The target is a VOC domain-containing protein from Planctomycetaceae.

Target sequence: MKGIGVRHTAIVVGSMETVLPFYRDLLEMEICAEFKDSSDYVQAITDVPGANIWTVNLKFVSGASIQLQQYLSHPQEAPASKSACDRGLNHIAVEVDNIDALYEKLKASGISFHAPPTVSTDGVAKVTYCRDPEGTMIELVEMLRSS

Starting binder sequence: SELRERIEQMSAMELFNLIERLLEQASDDSELARRVRRVAEDAGWDHGQPVDNEEALRRLARKIVDVIEEQ

Predicted starting complex, target first:
Amino acid sequence: MKGIGVRHTAIVVGSMETVLPFYRDLLEMEICAEFKDSSDYVQAITDVPGANIWTVNLKFVSGASIQLQQYLSHPQEAPASKSACDRGLNHIAVEVDNIDALYEKLKASGISFHAPPTVSTDGVAKVTYCRDPEGTMIELVEMLRSS
Amino acid sequence: SELRERIEQMSAMELFNLIERLLEQASDDSELARRVRRVAEDAGWDHGQPVDNEEALRRLARKIVDVIEEQ
């Protein structure tokens, strides 16, 4: 028996209204489904009694998906930002087609960056790290073509 | 069918997971797969859905299973 693949990455958010525009509008992901669920099933599989979860499922053009979830039953403030050296789930890497233009778009929208986009030492990629509106760390990567 | 009956009792998350699995199974070029994908596209899958759409998920799941079982 074996793991087959990653089906999605889930991000629990404190405010869907605050976070969703980053993924939907700034990263231009498409929403495939949105729903609220307070069933016995959801409470059992999460082991969160009383869970009422607002879920928005988004996809990149590649088909890779992010699932945003807000626990309406368990309101939380936005979490403190993690350092890049903090243990646990660290970041999501998102491949993009024009990192310099996206960097300027995101900065103009108030998105925080660790550093400007930087070419890797072997020249094959340009990379930067930013944070979504609630501090989730996102690595942006443009694969560079040889001339 | 047993699956068709289960759809009426599924939660929104269960319905989403079912639809996702059925669409994954319908990834080839067969006529059945194209019909399944068309039903999802017509429902707005991958183009956003309104809040409070558990019934929309249930309707979509019913349509997909009906197409599959029509064979």
């Amino acid at each position: 028996m074996k793991g087959i693949g990653v089906r999605h990455t889930a991000i629990v958010v404190g405010s869907m209204e605050t976070v969703l525009p980053f993924y939907r509008d700034l990263l231009e992901m498409e929403i495939c489904a949105e729903f609220k669920d307070s069933s016995d099933y959801v409470q059992a599989i999460t082991d969160v009694p009383g869970a009422n979860i607002w879920t928005v499922n988004l996809k990149f053009v590649s088909g890779a998906s992010i699932q945003l979830q807000q626990y309406l039953s368990h309101p939380q403030e936005a979490p403190a930002s993690k350092s890049a050296c903090d243990r646990g789930l660290n970041h999501i890497a998102v491949e993009v087609d024009n990192i310099d233009a996206l960097y300027e778009k995101l900065k103009a929208s108030g998105i925080s960056f660790h550093a400007p986009p930087t070419v890797s030492t072997d020249g094959v990629a340009k990379v930067t790290y930013c944070r979504d509106p609630e501090g989730t760390m996102i690595e942006l990567v443009e694969m560079l073509r040889s001339s | 069918s047993e699956l068709r009956e289960r759809i009426e009792q599924m939660s929104a998350m269960e319905l989403f997971n079912l639809i996702e699995r059925l669409l994954e199974q319908a990834s080839d070029d067969s006529e059945l797969a194209r019909r399944v994908r068309r039903v999802a596209e017509d429902a707005g899958w991958d183009h956003g859905q309104p809040v409070d759409n558990e019934e929309a998920l249930r309707r979509l799941a019913r349509k997909i299973v009906d197409v599959i079982e029509e064979q």

All structures and binding effects described here are computed predictions, not measurements.

## Mutant 1

The starting binder, the current lead at the outset, receives two replacements: serine 11 to asparagine and proline 50 to glycine. Both sit in loops, where Ser11 hydrogen-bonds to target Asp37 and Pro50 grazes target Glu34. The mutant is predicted to bind far worse and is dropped. It cannot be placed reliably on the target, so its contacts are unknown.

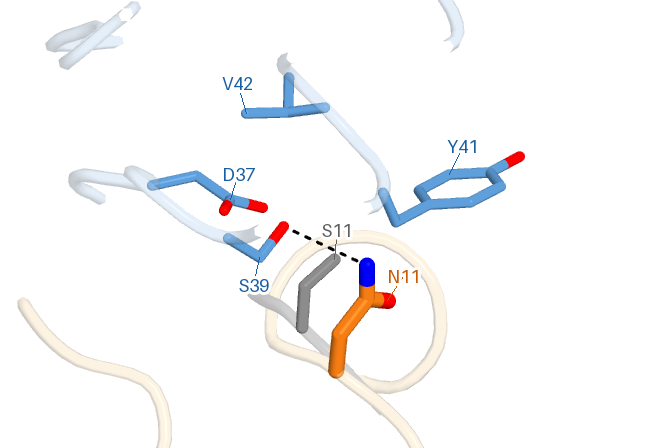
Serine 11 to asparagine, with the old side chain gray, the new one orange, and target Asp37, Ser39, Tyr41 and Val42 blue. Throughout, dashed lines are the polar contacts of just the one model drawn; the description keeps to bonds found in a majority of the models.

## Mutant 2

The replacements are phenylalanine 16 to asparagine and aspartate 46 to proline. Phe16, in helix 2, rests against target Cys32, Ala33, Phe35 and Asn57, while loop residue Asp46 forms a salt bridge with target Lys59. The pair is predicted to impair binding and is discarded. No dependable complex emerges, but a small amide probably covers this largely nonpolar patch poorly.

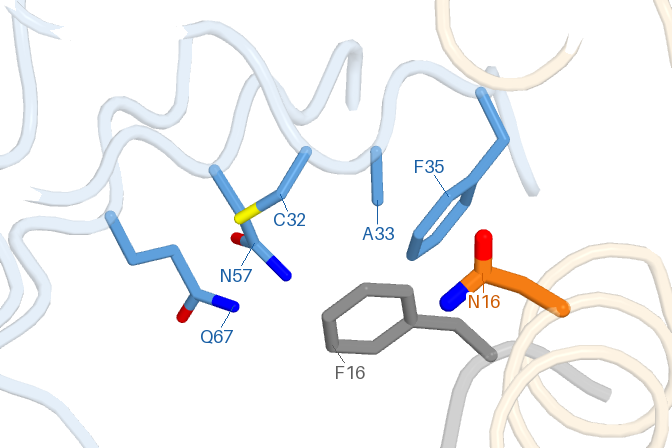
Phenylalanine 16 to asparagine, beside target Cys32, Ala33, Phe35 and Asn57.

## Mutant 3

Serine 11 to asparagine is combined with aspartate 46 to proline, changing the partners of target Asp37 and Lys59. This is a much poorer predicted binder, and the lead stands. Its placement is uncertain, though asparagine may be too long to reproduce serine's hydrogen bond.

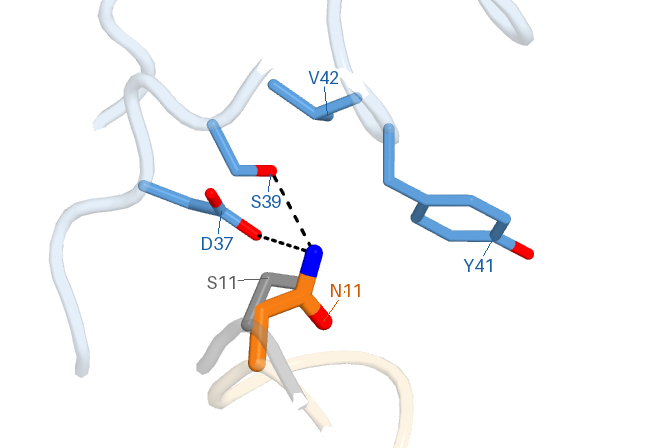
Serine 11 to asparagine, near target Asp37 and Ser39.

## Mutant 4

This mutant changes glutamate 14 to threonine and glutamine 49 to arginine. Glu14, in helix 2, leans on target Tyr41, whereas loop residue Gln49 has no lasting contact. The replacements are expected to reduce affinity sharply and are not kept. The binding mode is unresolved, but threonine is shorter and less suited to a helix, so it may fail to reach the tyrosine.

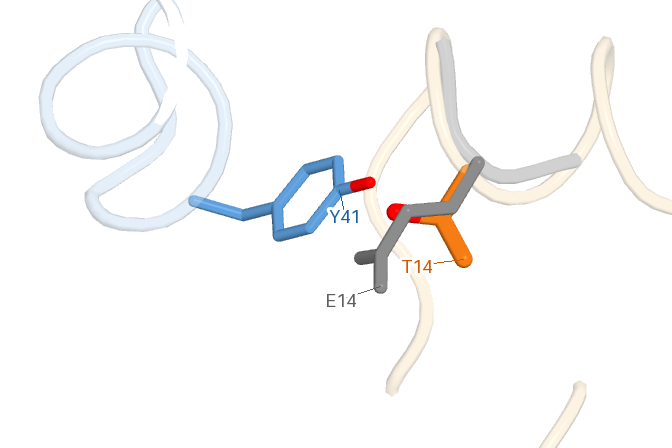
Glutamate 14 to threonine, next to target Tyr41.

## Mutant 5

Isoleucine 7 to valine accompanies aspartate 46 to proline. Ile7, in helix 1, makes no regular target contact, and Asp46 pairs with target Lys59. Predicted binding is essentially unchanged, so the lead stays.

Pro46 lies against target Cys32, and binder His47 now touches and hydrogen-bonds to target Glu30, perhaps offsetting the lost salt bridge. Since proline seems tolerated, the losses in mutants 2 and 3 probably stem from positions 16 and 11.

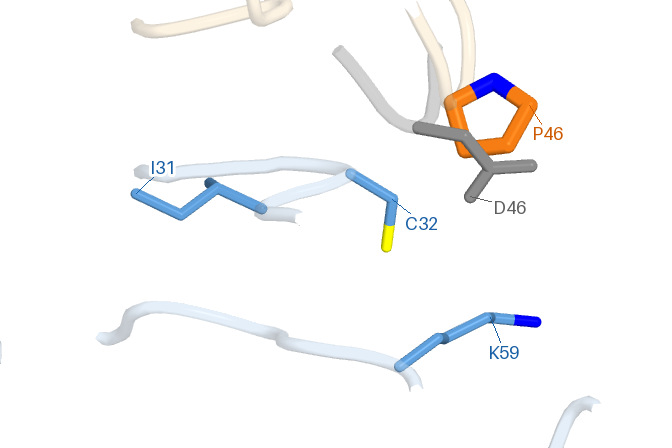
Aspartate 46 to proline, with target Ile31, Cys32 and Lys59.

## Mutant 6

Serine 11 to asparagine comes with phenylalanine 16 to leucine. The original residues hydrogen-bond to target Asp37 and cover the patch around target Phe35, respectively. The combination is predicted to diminish binding greatly and is set aside. It has no trustworthy bound structure, and with Asn11 already suspect, leucine's own effect cannot be judged.

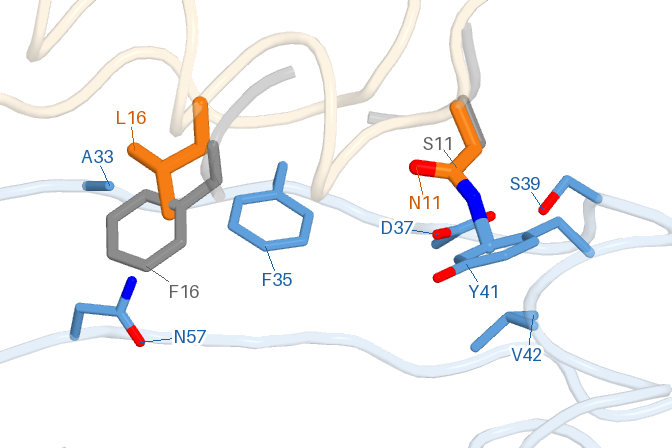
Phenylalanine 16 to leucine and serine 11 to asparagine, with target Phe35, Asp37 and their neighbours.

## Mutant 7

The replacements are glutamate 24 to aspartate and asparagine 53 to tyrosine. Glu24, in helix 2, forms a salt bridge with target Arg7, and loop residue Asn53 brushes target Glu34. The mutant is predicted to bind worse and is dropped. Its contacts are uncertain: aspartate may fall short of the arginine, or tyrosine may crowd the loop.

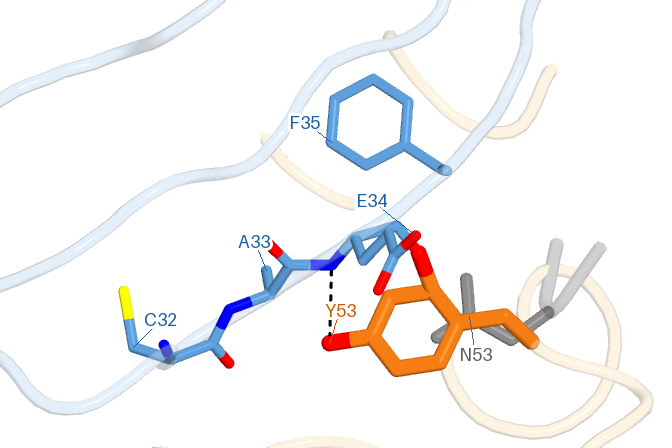
Asparagine 53 to tyrosine, alongside target Cys32 through Phe35.

## Mutant 8

Phenylalanine 16 to glutamine is paired with glutamate 54 to tyrosine. Phe16 covers the target strand around Ala33 and Phe35, while Glu54, in helix 4, only skims target Lys36. The result is a far poorer predicted binder, leaving the lead in place. No clear docking is found, but the loss again suggests that a polar amide cannot stand in for the ring.

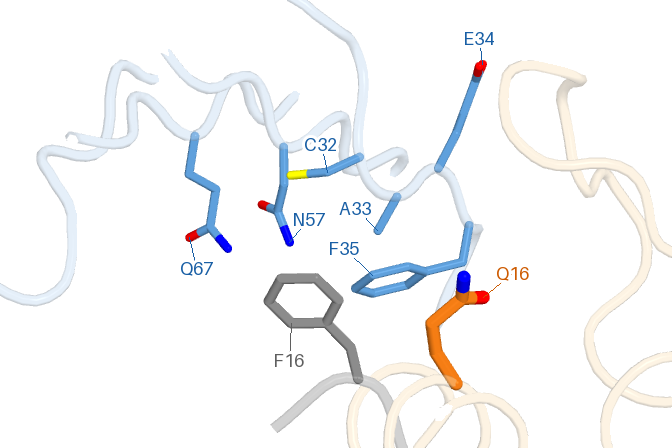
Phenylalanine 16 to glutamine, facing target Ala33, Phe35 and Asn57.

## Mutant 9

Adjacent loop residues change, glycine 48 to isoleucine and glutamine 49 to histidine. Neither original residue touches the target consistently. The pair is predicted to impair binding severely and is discarded. Contacts do not explain this, and the complex is poorly defined. The loop may need a backbone shape that glycine adopts more easily than isoleucine.

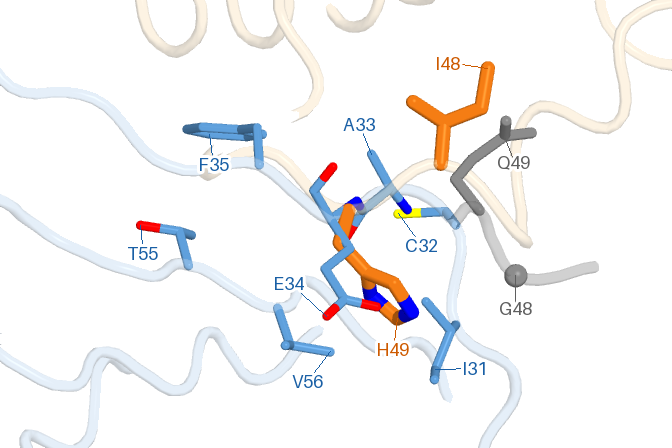
Glycine 48 to isoleucine and glutamine 49 to histidine, overlaid on the earlier design's pose near target Cys32, Ala33 and Glu34.

## Mutant 10

This mutant changes phenylalanine 16 to isoleucine and tryptophan 45 to tyrosine. Loop residue Trp45 shares target Cys32 and Ala33 with Phe16, which also reaches target Phe35 and Asn57. The replacements are expected to reduce affinity greatly and are not retained. Although the pose is unreliable, smaller side chains plausibly leave this shared surface underfilled.

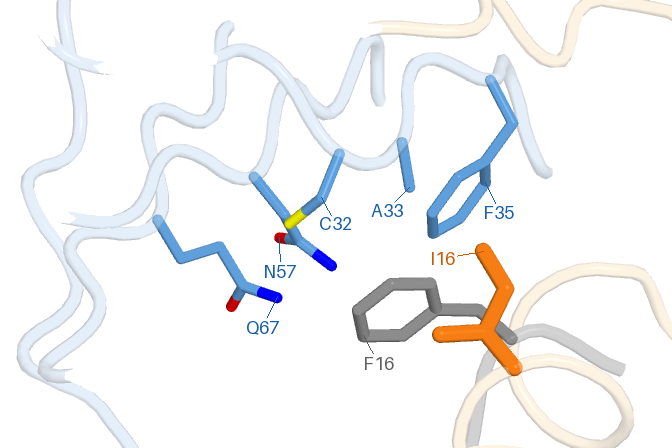
Phenylalanine 16 to isoleucine, with target Cys32, Ala33, Phe35 and Asn57.

## Mutant 11

Aspartate 52 to asparagine comes with leucine 57 to glutamate. Loop residue Asp52 has no stable partner on the target, while Leu57, in helix 4, sits against target Phe35. The mutant is predicted to bind much worse, and the lead holds. Its placement is unresolved, but putting a charge against the aromatic ring is the likelier cause.

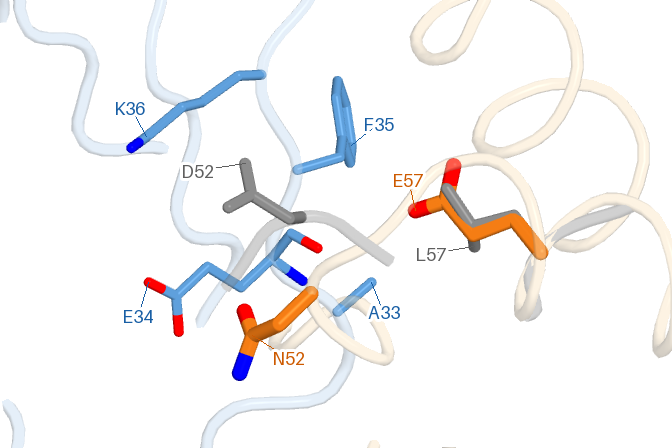
Leucine 57 to glutamate and aspartate 52 to asparagine, overlaid on the earlier design's pose beside target Ala33 through Lys36.

## Mutant 12

The replacements are phenylalanine 16 to tyrosine, at the patch around target Phe35, and aspartate 46 to glutamate, at the salt bridge to target Lys59. They are predicted to diminish binding and are dropped. With no firm model of the complex, either an awkwardly buried hydroxyl or the longer acid could be responsible.

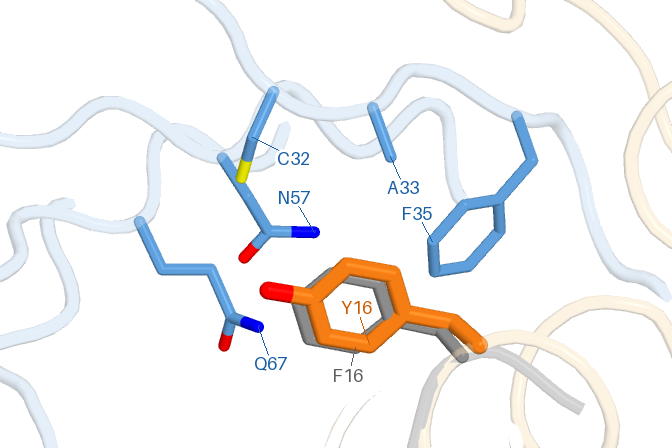
Phenylalanine 16 to tyrosine, near target Phe35, Asn57 and Gln67.

## Mutant 13

Aspartate 46 to asparagine is combined with asparagine 53 to lysine. Asp46 pairs with target Lys59, and Asn53 lightly touches target Glu34. This is a poorer predicted binder and is not kept.

Asn46 only grazes target Glu30, Cys32 and Lys59, while Lys53 gains a main-chain hydrogen bond with target Glu34. Unlike proline, asparagine seems to give up the salt bridge without adding useful packing.

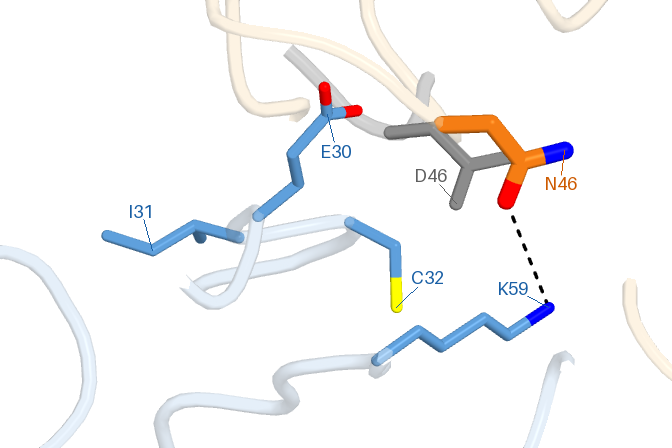
Aspartate 46 to asparagine, with target Glu30, Cys32 and Lys59.

## Mutant 14

Tryptophan 45 to phenylalanine accompanies asparagine 53 to valine. Trp45 covers target Cys32 and Ala33, and Asn53 just reaches target Glu34. The pair is predicted to impair binding strongly, so the lead is unchanged. No reliable pose results. The smaller ring may lose packing, or branched valine may restrict the loop.

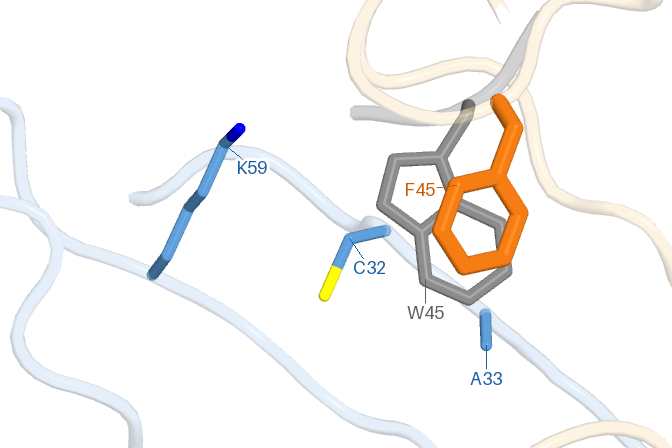
Tryptophan 45 to phenylalanine, beside target Cys32, Ala33 and Lys59.

## Mutant 15

This mutant changes aspartate 46 to proline and asparagine 53 to glycine, at the salt bridge to target Lys59 and the faint contact with target Glu34. It is predicted to bind better and becomes the current lead.

Pro46 rests against target Lys59. The backbones of binder Gly53 and Val51 hydrogen-bond to those of target Glu34 and Cys32, respectively, although binder Asp52 now lies near the like charge of Glu34. Pro46 brought no gain in mutant 5, so glycine, perhaps together with proline, probably helps the loop settle along the target strand.

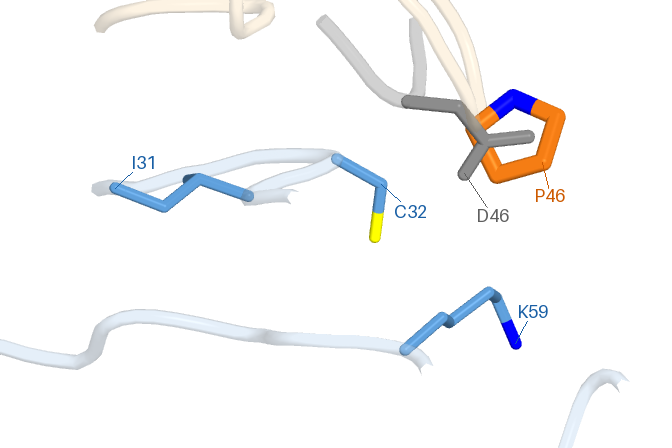
Aspartate 46 to proline, near target Ile31, Cys32 and Lys59.

## Mutant 16

The replacements are histidine 47 to serine and isoleucine 68 to valine. In the current lead, loop residue His47 lies against target Glu30 and hydrogen-bonds to it, while Ile68, in helix 4, has no persistent contact. Predicted binding stays about level, and neither is adopted.

Ser47 scarcely reaches Glu30, and binder Phe16 regains contact with target Cys32. The histidine's interactions appear dispensable.

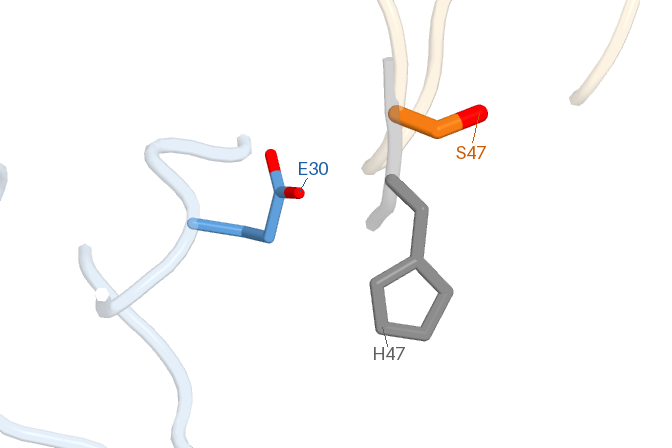
Histidine 47 to serine, next to target Glu30.

## Mutant 17

Arginine 21 to aspartate is paired with proline 50 to glycine. Arg21, in helix 2, has no regular target partner, and Pro50 now sits against target Ile31. The pair is predicted to boost binding, making this mutant the current lead.

Asp21 forms a salt bridge with target Arg7. Gly50 only brushes target Ile31 and Cys32, and binder Pro46 loses its packing against target Lys59. The charge reversal near Arg7 is the likelier source of the gain, though neither replacement is tested alone.

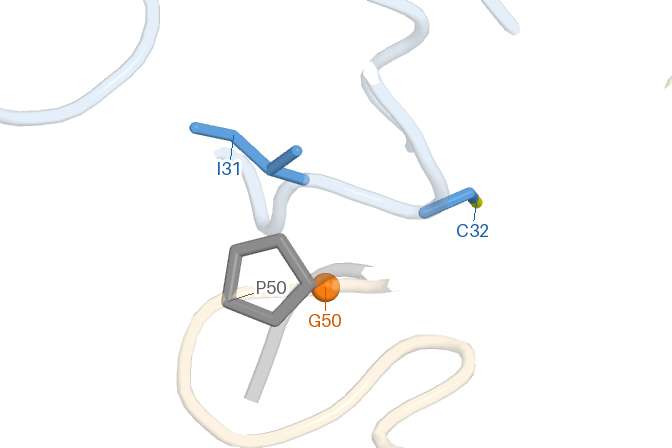
Proline 50 to glycine, beside target Ile31 and Cys32.

## Mutant 18

Serine 11 to asparagine comes with phenylalanine 16 to asparagine. Ser11 still hydrogen-bonds to target Asp37, and Phe16 covers target Ala33, Phe35 and Asn57. The mutant is predicted to bind far worse and is discarded. It has no well-defined pose, suggesting that the gains elsewhere cannot make up for changing both sites.

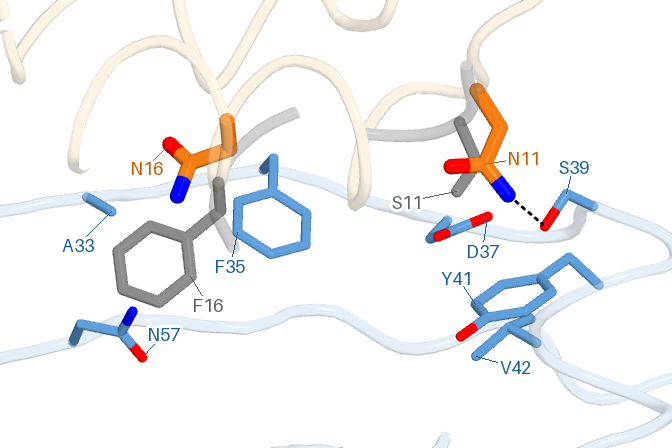
Phenylalanine 16 to asparagine and serine 11 to asparagine, with target Ala33, Phe35, Asp37 and Asn57.

## Mutant 19

The replacements are histidine 47 to serine and aspartate 52 to lysine. His47 hydrogen-bonds to target Glu30, while Asp52 presses against the similarly charged target Glu34. Together they are expected to enhance affinity, and both are kept.

Ser47 makes a main-chain hydrogen bond with target Ile31, and Lys52 only skims Glu34. Binder Pro46 gains packing against target Glu30, while binder Val51 loses it against target Ala33. Because Ser47 gave no advantage in mutant 16, relief of charge repulsion is a plausible explanation, though the new backbone bond may contribute.

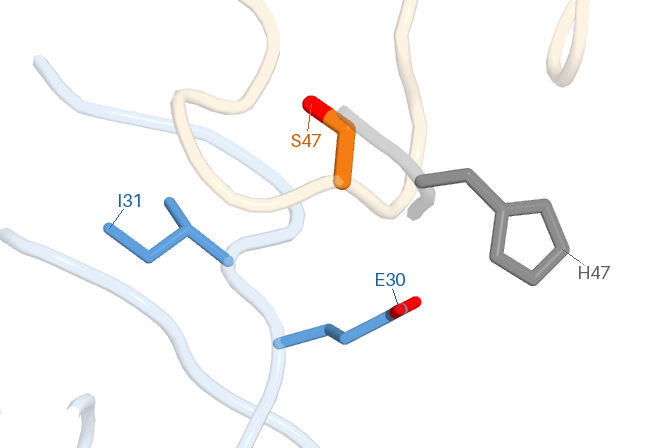
Histidine 47 to serine, with target Glu30 and Ile31.

## What the predictions favor

Mutant 19 is the best design overall, with a confidently modelled interface and far better predicted binding than the start. It carries arginine 21 to aspartate, aspartate 46 to proline, histidine 47 to serine, proline 50 to glycine, aspartate 52 to lysine and asparagine 53 to glycine.

Final binder sequence: SELRERIEQMSAMELFNLIEDLLEQASDDSELARRVRRVAEDAGWPSGQGVKGEEALRRLARKIVDVIEEQ

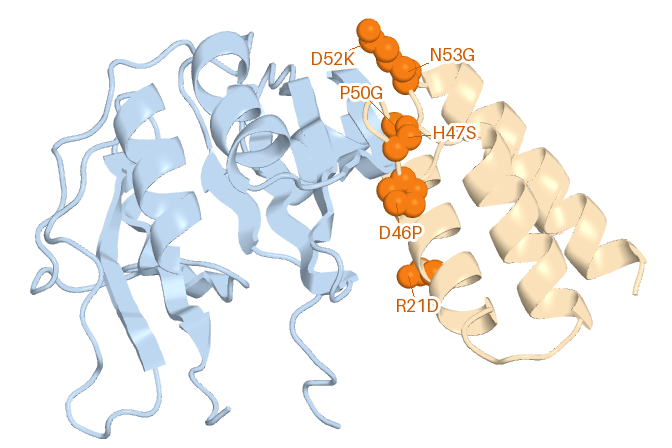
The whole final complex, with the target pale blue, the binder pale orange and side chains that differ from the start as orange spheres.

Every mutant carries paired replacements, so preferences at single positions are inferred. The predictions favor a hydrophobic centre, with binder Ala12, Met13, Phe16, Trp45 and Leu57 covering target Cys32, Ala33 and Phe35. Beside it, binder Ser11 and the backbone at the start of helix 2 hydrogen-bond to target Asp37, and the long side chain of binder Glu14 rests on target Tyr41. Acidic residues at binder positions 20, 21 and 24 suit target Arg7.

The favored binder loop pairs its backbone, through Ser47, Val51 and Gly53, with target Ile31, Cys32 and Glu34. It has proline at 46 against target Glu30 and Cys32, glycine at 48 and 53, and lysine rather than an acid at 52. The predictions argue against asparagine at 11, any of the tested substitutes for Phe16, smaller rings at 45, a negative charge at 57, and bulky side chains at 48 or 53.